User: The target is a polyketide cyclase from Actinomycetota, possibly just one domain of it, and the binder is a 123-residue nanobody.

Target: MIEVVREREIEAAPAEVWDVVAAPERAPEWFAFADRVEVLDGEGVGQRQRQHGRWGKRSAEVDREITEYDAPRRYAWRHLAERLDGRPAPVFARTTRFEISLAPHGTGTLVRLRSAQEPASAVKALVMRAFGTRDVASAMDRSLDRLAALFRPA

Starting design: QVQLQESGGGLVQAGGSLRVSCAASGRTSGIAVMAWFRQAPGKEREFLAAMSRSGETKYGDSVRGRFTISRDYAKNSVDLQLDGLRPEDTAVYYCAAAAADDSGSYYDTTFYWGQGTQVTVSS

Folding the sequences together gives this model.
């Protein structure tokens, strides 16, 4: 299991933060992993989505399925398929999950982002640890910074 | 590109020891992991050991406690010490490297393989 967790206090109530983080169409405003997220079908748990972004120098698509939808507290998904430049991505992880948790904290919200991956092999686990976790942590921090900026007073 | 050259294979008696070495050349700065595999005739390639750039190691179940992976920084090589050899350890031993460019994404990783070195263990 390779896990990355980042947290940030956001100056907004949980319901206000929820309206941003649980709306796929708003992902470009804050979520550094995605240039766009589109809904393919369904609602709530079981909804299928397509995330578009970049992984390294390649364009990436991730088909994902919502596994937790508990407003205004938890929004989570698992990866169904990954593509790079339109082709199936090399398999590095057997499973990948991403979780967004919101907890009241004073008059604001403690936002927690968690990525969890089960590596597909011992060699791939070492590769993922050598390269991937710092990039994921940095993207999470950028996402939380952008999220915080949406709620800052002018 | 990365080129890998194995050496140190040969014939050894059961219970003996052998050290196989893998020298990497070319764009070696991008290598994240060096690993050893083996393949006996008619069998699938078997993972033996791997070492990351930071020195983290992993071993295959069949060789636990008998084989030791180590790095020689001066030769830019990764060695596998084979101890307590048995006839069933007879195989071609392959070096592999996982390398990525400076972009930092492990999805850009390329796997390189050497040509292999024969290890034969006689009874």
């Amino acid at each position: 299991m390779i896990e990355v967790v980042r947290e940030r206090e956001i100056e907004a109530a949980p319901a206000e933060v929820w309206d941003v983080v649980a709306a796929p169409e708003r992902a470009p405003e804050w979520f550094a992993f995605a240039d766009r997220v589109e809904v393919l079908d369904g609602e709530g748990v079981g909804q299928r989505q397509r995330q578009h972004g970049r992984w390294g120098k390649r364009s990436a698509e991730v088909d994902r399925e919502i596994t937790e939808y508990d407003a205004p507290r938890r929004y989570a998904w698992r990866h169904l398929a990954e593509r790079l430049d339109g082709r199936p991505a090399p398999v590095f992880a057997r499973t990948t999950r991403f979780e967004i948790s919101l907890a009241p904290h004073g008059t604001g919200t403690l936002v927690r982002l968690r990525s969890a991956q089960e590596p597909a092999s011992a060699v791939k686990a070492l590769v993922m640890r050598a390269f991937g976790t710092r990039d994921v942590a940095s993207a999470m921090d950028r996402s939380l910074d952008r999220l915080a900026a949406l709620f800052r007073p002018a | 590109q990365v080129q890998l050259q194995e050496s140190g294979g040969g014939l050894v008696q059961a219970g003996g020891s052998l050290r196989v070495s893998c020298a990497a050349s070319g764009r070696t700065s991008g290598i994240a992991v060096m690993a050893w595999f083996r393949q006996a005739p008619g069998k699938e390639r078997e993972f033996l050991a791997a070492m990351s750039r930071s020195g983290e190691t992993k071993y295959g179940d069949s060789v636990r406690g008998r084989f030791t992976i180590s790095r020689d920084y001066a030769k830019n090589s990764v060695d596998l010490q084979l101890d307590g050899l048995r006839p069933e350890d007879t195989a071609v031993y392959y070096c592999a490297a996982a390398a990525a460019d400076d972009s930092g994404s492990y999805y850009d990783t390329t796997f390189y393989w050497g040509q292999g070195t024969q290890v034969t263990v006689s009874s």

How does this design sit on the target?

Model: It covers a largely hydrophobic target helix, A122 to F131, and reaches the neighboring strands and loops. The structures are predictions, and every outcome comes from scoring them, with nothing measured. Numbering is sequential along each chain, with no antibody scheme.

Binder framework residues F37 and F47 meet target V123. From CDR1, V33 lies against target L126 and V127, and A32 against F131. From CDR2, S52, E56 and K58 gather around target L126, with E56 forming a salt bridge to R129.

In CDR3, Y106 contacts target F92, M128 and F131, while Y107 rests on W55, L84 and F92 and hydrogen-bonds to E82. Binder D108 pairs with target R58, and T109 touches V127.

User: What happens with A32M and A50L?

Model: This mutant ranks far worse than the parent, meaning the best design so far, here the starting one. Binder A32 sits against target F131, and A50 in CDR2 only grazes V123 and L126. With both enlarged, the nanobody cannot be placed reliably. Crowding against the helix is plausible, but neither swap can be singled out.

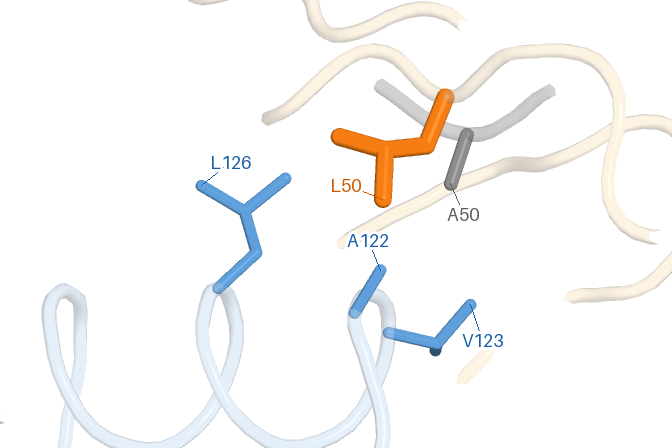
A50L beside target A122, V123 and L126, with the old side chain gray, the new one orange and target residues blue. Only one of the repeated predictions is pictured each time, with dashes for its possible hydrogen bonds; the description keeps to bonds found in a majority of the models.

User: And S52P?

Model: It is computed to be unfavorable. The parent's serine contacts target L126, whereas the proline mutant has no dependable pose. Proline restricts the backbone and removes an amide hydrogen, which may disturb this part of CDR2.

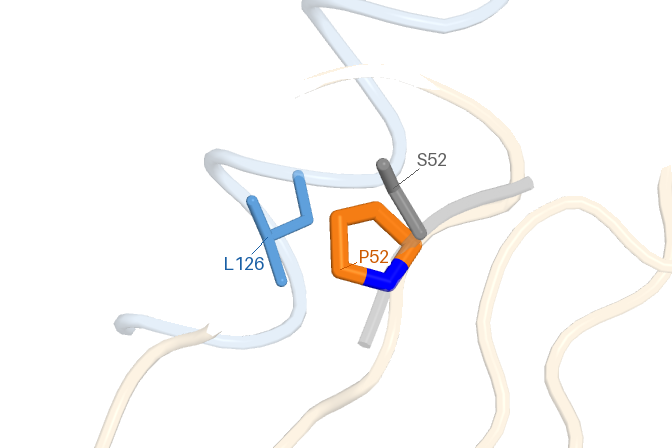
S52P near target L126, with the mutant laid onto the parent's pose.

User: How about A50F with S52M?

Model: The pair is inferior by the score. Binder F50 reaches target L126 and R129, and M52 trades L126 for A130. Other contacts form too, but binder F47 loses A122 and V123, and V33 leaves V127 for A130. The added bulk seems to rearrange the fit along the helix at the expense of existing packing.

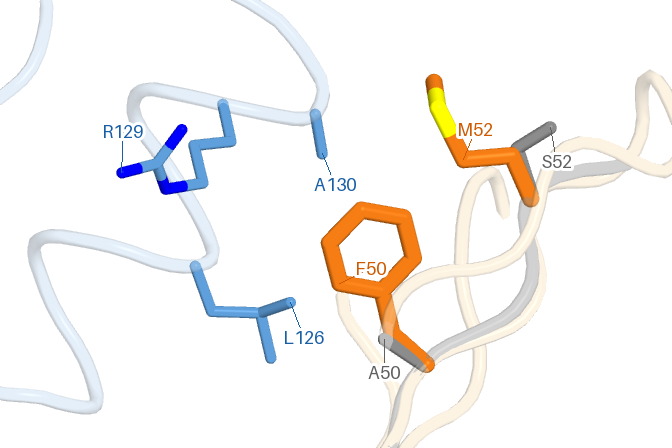
A50F and S52M with target L126, R129 and A130, the parent laid onto the new pose.

User: What does A32Y do alongside A50F?

Model: That combination ranks worse. Two alanines facing the helix, one at target F131 and the other near V123 and L126, become aromatic, and no trustworthy pose emerges. The rings may lack room, though either swap could be responsible.

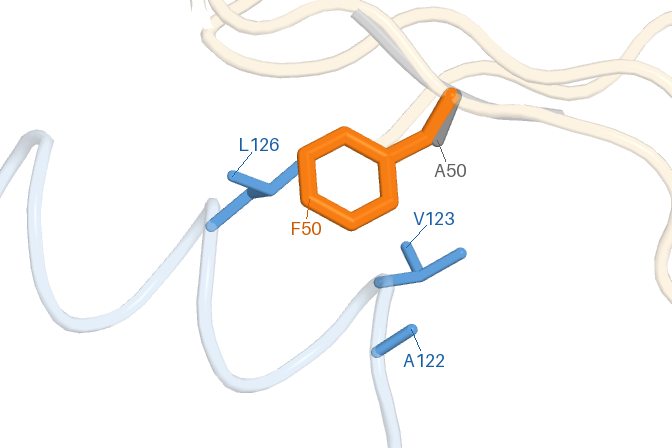
A50F near target A122, V123 and L126, with the mutant laid onto the parent's pose.

User: What about S105A and Y107R in CDR3?

Model: The mutant ranks about level, so the parent stays. Binder R107 keeps target W55 and L84, loses F92, and replaces the hydrogen bond to E82 with a salt bridge. Arginine's long stem and charged tip plausibly stand in for tyrosine's ring and hydroxyl. Binder A105 only brushes W55, which the serine touched more fully, and D108 lies closer against target R58.

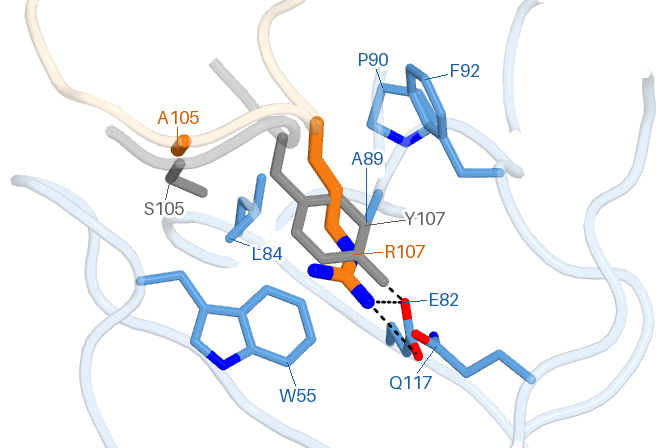
Y107R and S105A with target W55, E82, L84, A89, P90, F92 and Q117.

User: How do A50Y and M51F fare?

Model: They are unfavorable in the computation. Binder Y50 meets target L126 and A130, while F51 gives up methionine's faint touch on L126. The pose shifts, adding a backbone hydrogen bond from binder S103 to target K57, but F47 again loses A122 and V123, and V33 loses V127. Those recurring losses suggest that a ring at position 50 displaces the helix, although no mutant tests it alone.

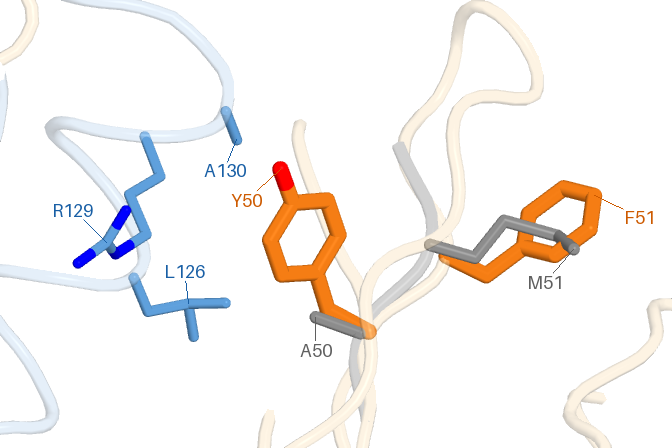
A50Y and M51F with target L126, R129 and A130, the parent laid onto the new pose.

User: And A35S, in CDR1?

Model: It ranks better and becomes the parent. Both alanine and serine make only glancing contact with target V123, so the contacts do not explain the gain. Serine adds a hydroxyl with little extra volume, but no new hydrogen bond to the target appears.

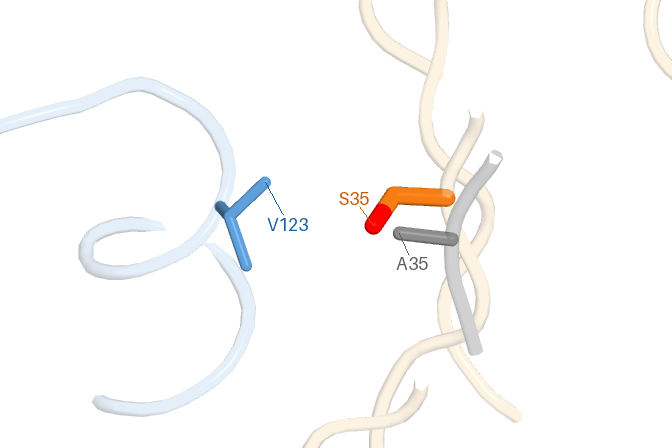
A35S next to target V123.

User: What comes of A32F with S35D?

Model: By the score, this is far inferior to the S35 parent. Binder F32 keeps the contact with target F131, and D35 presses closer to V123. Meanwhile binder F37 loses V123, and T109 loses V127. A carboxylate against a hydrophobic valine is probably costly because it must shed water, but the larger residue at 32 may contribute too.

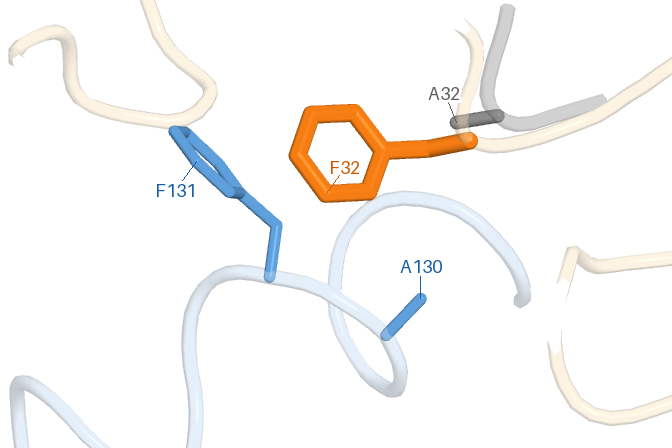
A32F with target A130 and F131.

User: What is the result for A100G?

Model: It is computed to be roughly neutral, and is not kept. Removing this CDR3 methyl group leaves just a light touch on target F131, and binder F111 loses the contact with K124 that it has in the current parent. Neither loss appears to matter much here.

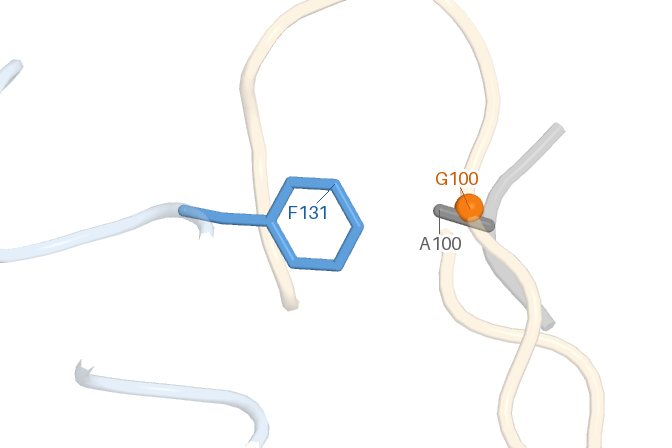
A100G beside target F131.

User: And T109A?

Model: This swap ranks far worse. In the parent, binder T109 contacts both target F92 and V127, linking a loop to the helix. Alanine reaches neither and merely skims F131, while binder F111 loses K124. Since that last loss is tolerated with A100G, the missing threonine packing is the likelier cause.

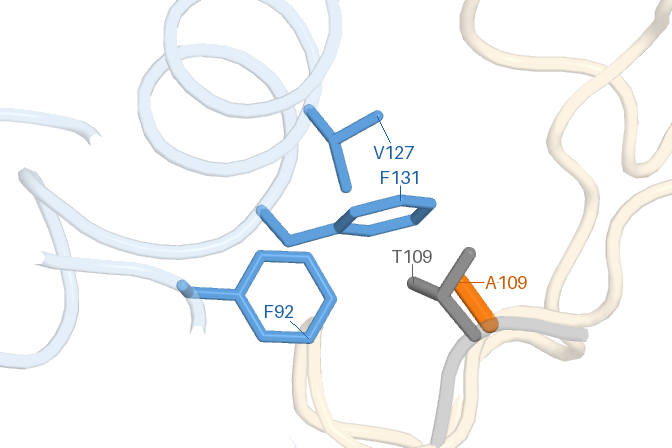
T109A with target F92, V127 and F131.

User: How does G104I with F111Y do?

Model: The mutant is inferior by the score. Binder I104 moves against target D135, which glycine hardly reaches, putting a nonpolar group beside a charge. Binder Y111, with its added hydroxyl, only grazes target F92 and K124, where phenylalanine sits snugly. Either change could outweigh the new contact between binder Y107 and target P90.

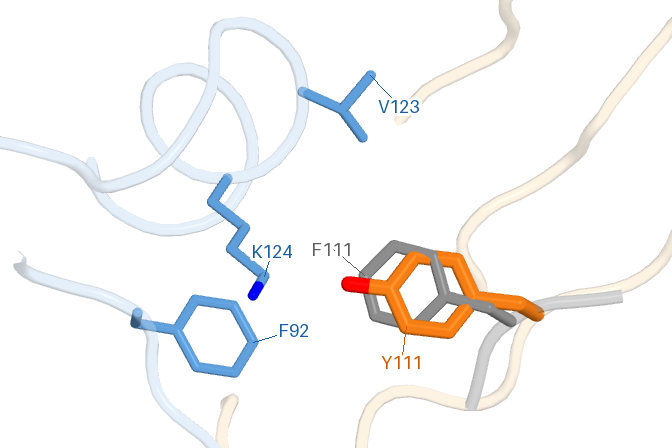
F111Y with target F92, V123 and K124.

User: What about V33Y and R53I?

Model: Together they are computed to be strongly unfavorable. The parent's V33 nestles among target V123, L126 and V127, while R53 in CDR2 has no consistent target contact. The mutant yields no reliable pose. A tyrosine overfilling the valine's space is the natural suspect, though an effect of R53I on its loop cannot be excluded.

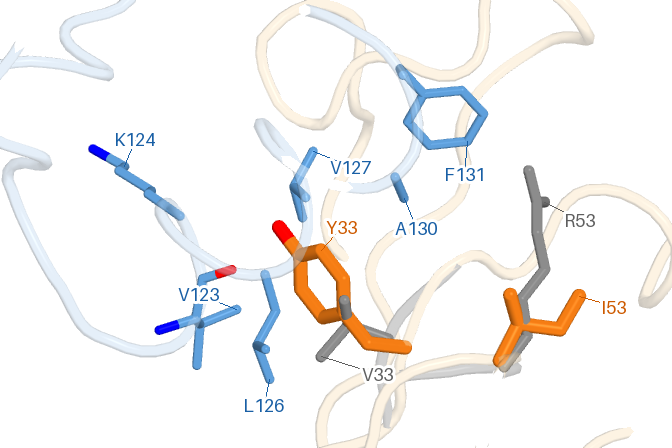
V33Y and R53I with target V123, K124, L126, V127, A130 and F131, the mutant laid onto the parent's pose.

User: And M51G with S52A?

Model: The ranking is essentially unchanged, and the parent stands. Binder A52 rests more firmly on target L126 than serine does in this parent, which suits a small nonpolar side chain. Position 51 stays at the fringe of L126, and binder F111 loses K124. Small gains and losses may cancel.

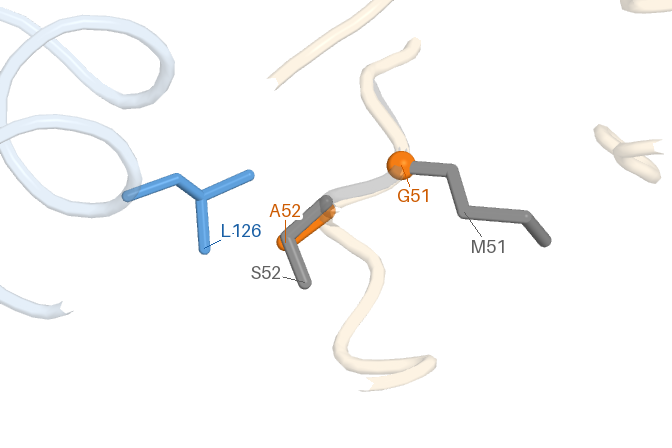
S52A and M51G near target L126.

User: What do A98M and Y107W give?

Model: They give a mutant that ranks far worse. Binder A98 in CDR3 lies just within reach of target V127, and Y107 combines packing on W55, L84 and F92 with its bond to E82. After the swaps, the predicted placement is uncertain. Methionine might crowd the helix, or the wider tryptophan, lacking a hydroxyl, might fit poorly.

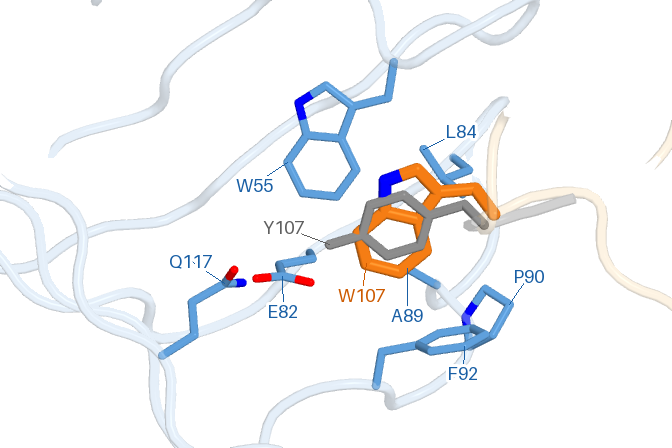
Y107W with target W55, E82, L84, A89, P90, F92 and Q117.

User: How does T109Y compare with the parent?

Model: It is much inferior by the score. Tyrosine keeps target F92 but loses V127. Binder Y107 also loses its hydrogen bond to E82, and F111 moves from K124 to V123. The ring seems too large for threonine's place, unsettling the neighboring CDR3 residues.

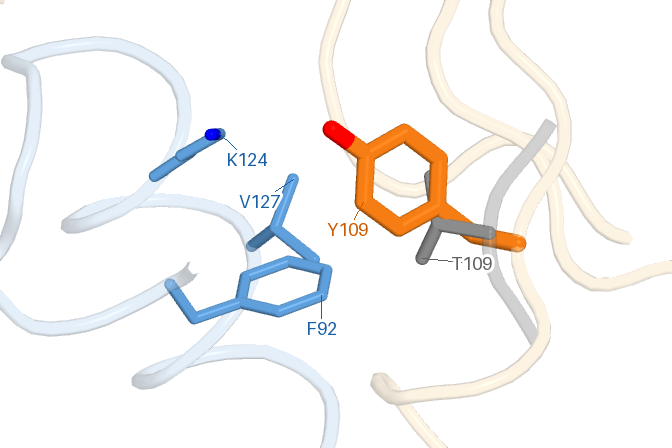
T109Y with target F92, K124 and V127.

User: And G104Y?

Model: It comes out about even and is not carried forward. Tyrosine contacts target G56 in place of glycine's slight approach to D135, and binder Y107 picks up P90. There appears to be room for a ring here, but the extra contact brings no clear predicted benefit.

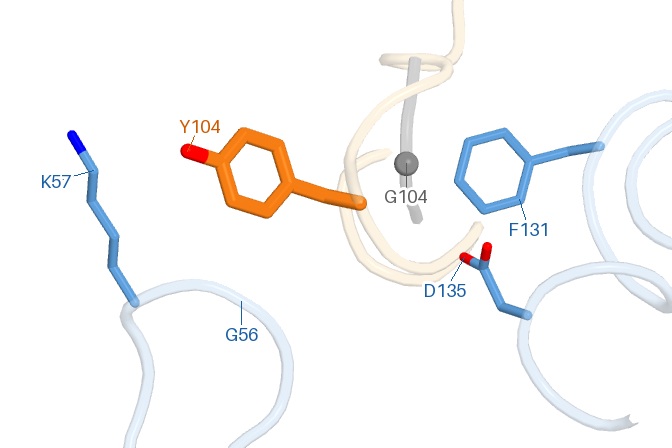
G104Y with target G56, K57, F131 and D135.

User: What happens with T109R?

Model: The computed effect is highly unfavorable. Threonine's place between target F92 and V127 is hydrophobic, and with a long, charged arginine the complex has no credible pose. As alanine and tyrosine also fail there, the position probably needs something close to threonine's size and shape.

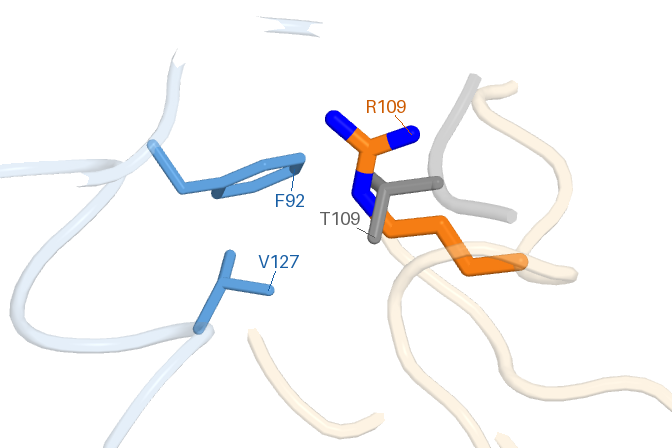
T109R with target F92 and V127.

User: What about A32V with S105L?

Model: This mutant ranks better and becomes the parent. Binder V32 contacts target V127 and A130, where alanine touched F131. Binder L105 lies against target W55, whereas serine has no stable contact in the S35 parent, and Y107 gains P90. Both swaps bring aliphatic side chains to hydrophobic surfaces, a plausible source of the gain, but their shares cannot be separated.

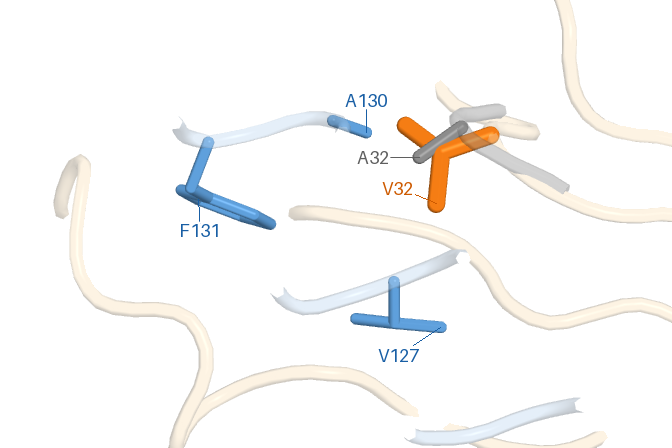
A32V with target V127, A130 and F131.

User: Which design is best overall?

Model: The one carrying A32V, A35S and S105L. It ranks far better than the start, and its interface is predicted with confidence.

Final design: QVQLQESGGGLVQAGGSLRVSCAASGRTSGIVVMSWFRQAPGKEREFLAAMSRSGETKYGDSVRGRFTISRDYAKNSVDLQLDGLRPEDTAVYYCAAAAADDSGLYYDTTFYWGQGTQVTVSS

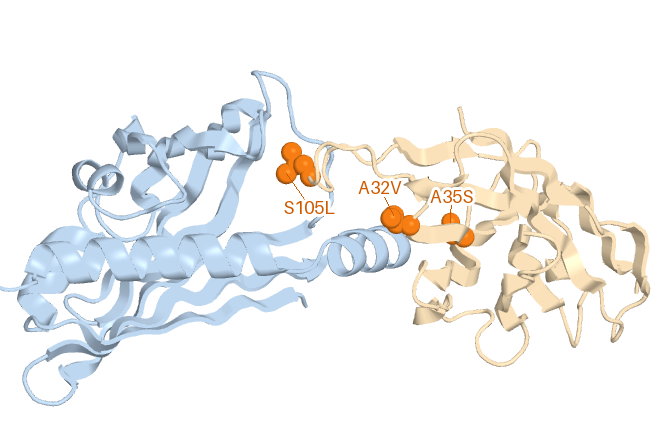
The whole final complex, with the target pale blue, the binder pale orange and side chains that differ from the start as orange spheres.

User: So what does this target want from a binder?

Model: The predictions favor closely fitted, mostly nonpolar coverage of the helix. That means binder F37 and F47 at target V123, compact valines at 32 and 33 around V127, and small residues at 35, 50 and 52, with serine preferred to alanine at 35. Threonine at 109 has the clearest support, since shrinking it, enlarging it and charging it all rank far worse.

Beside the helix, the favored design puts binder L105 on target W55 and the rings of Y106, Y107 and F111 around F92. Position 107 appears to suit a side chain that both packs and offers a polar partner to target E82. Binder E56 and D108 form salt bridges with target R129 and R58, though neither is tested by a swap.

The predictions argue against proline at 52 and, on evidence from paired swaps only, against bulky residues at 32, 33 and 50 or an acid at 35. They favor added contact that leaves the existing fit on the helix intact.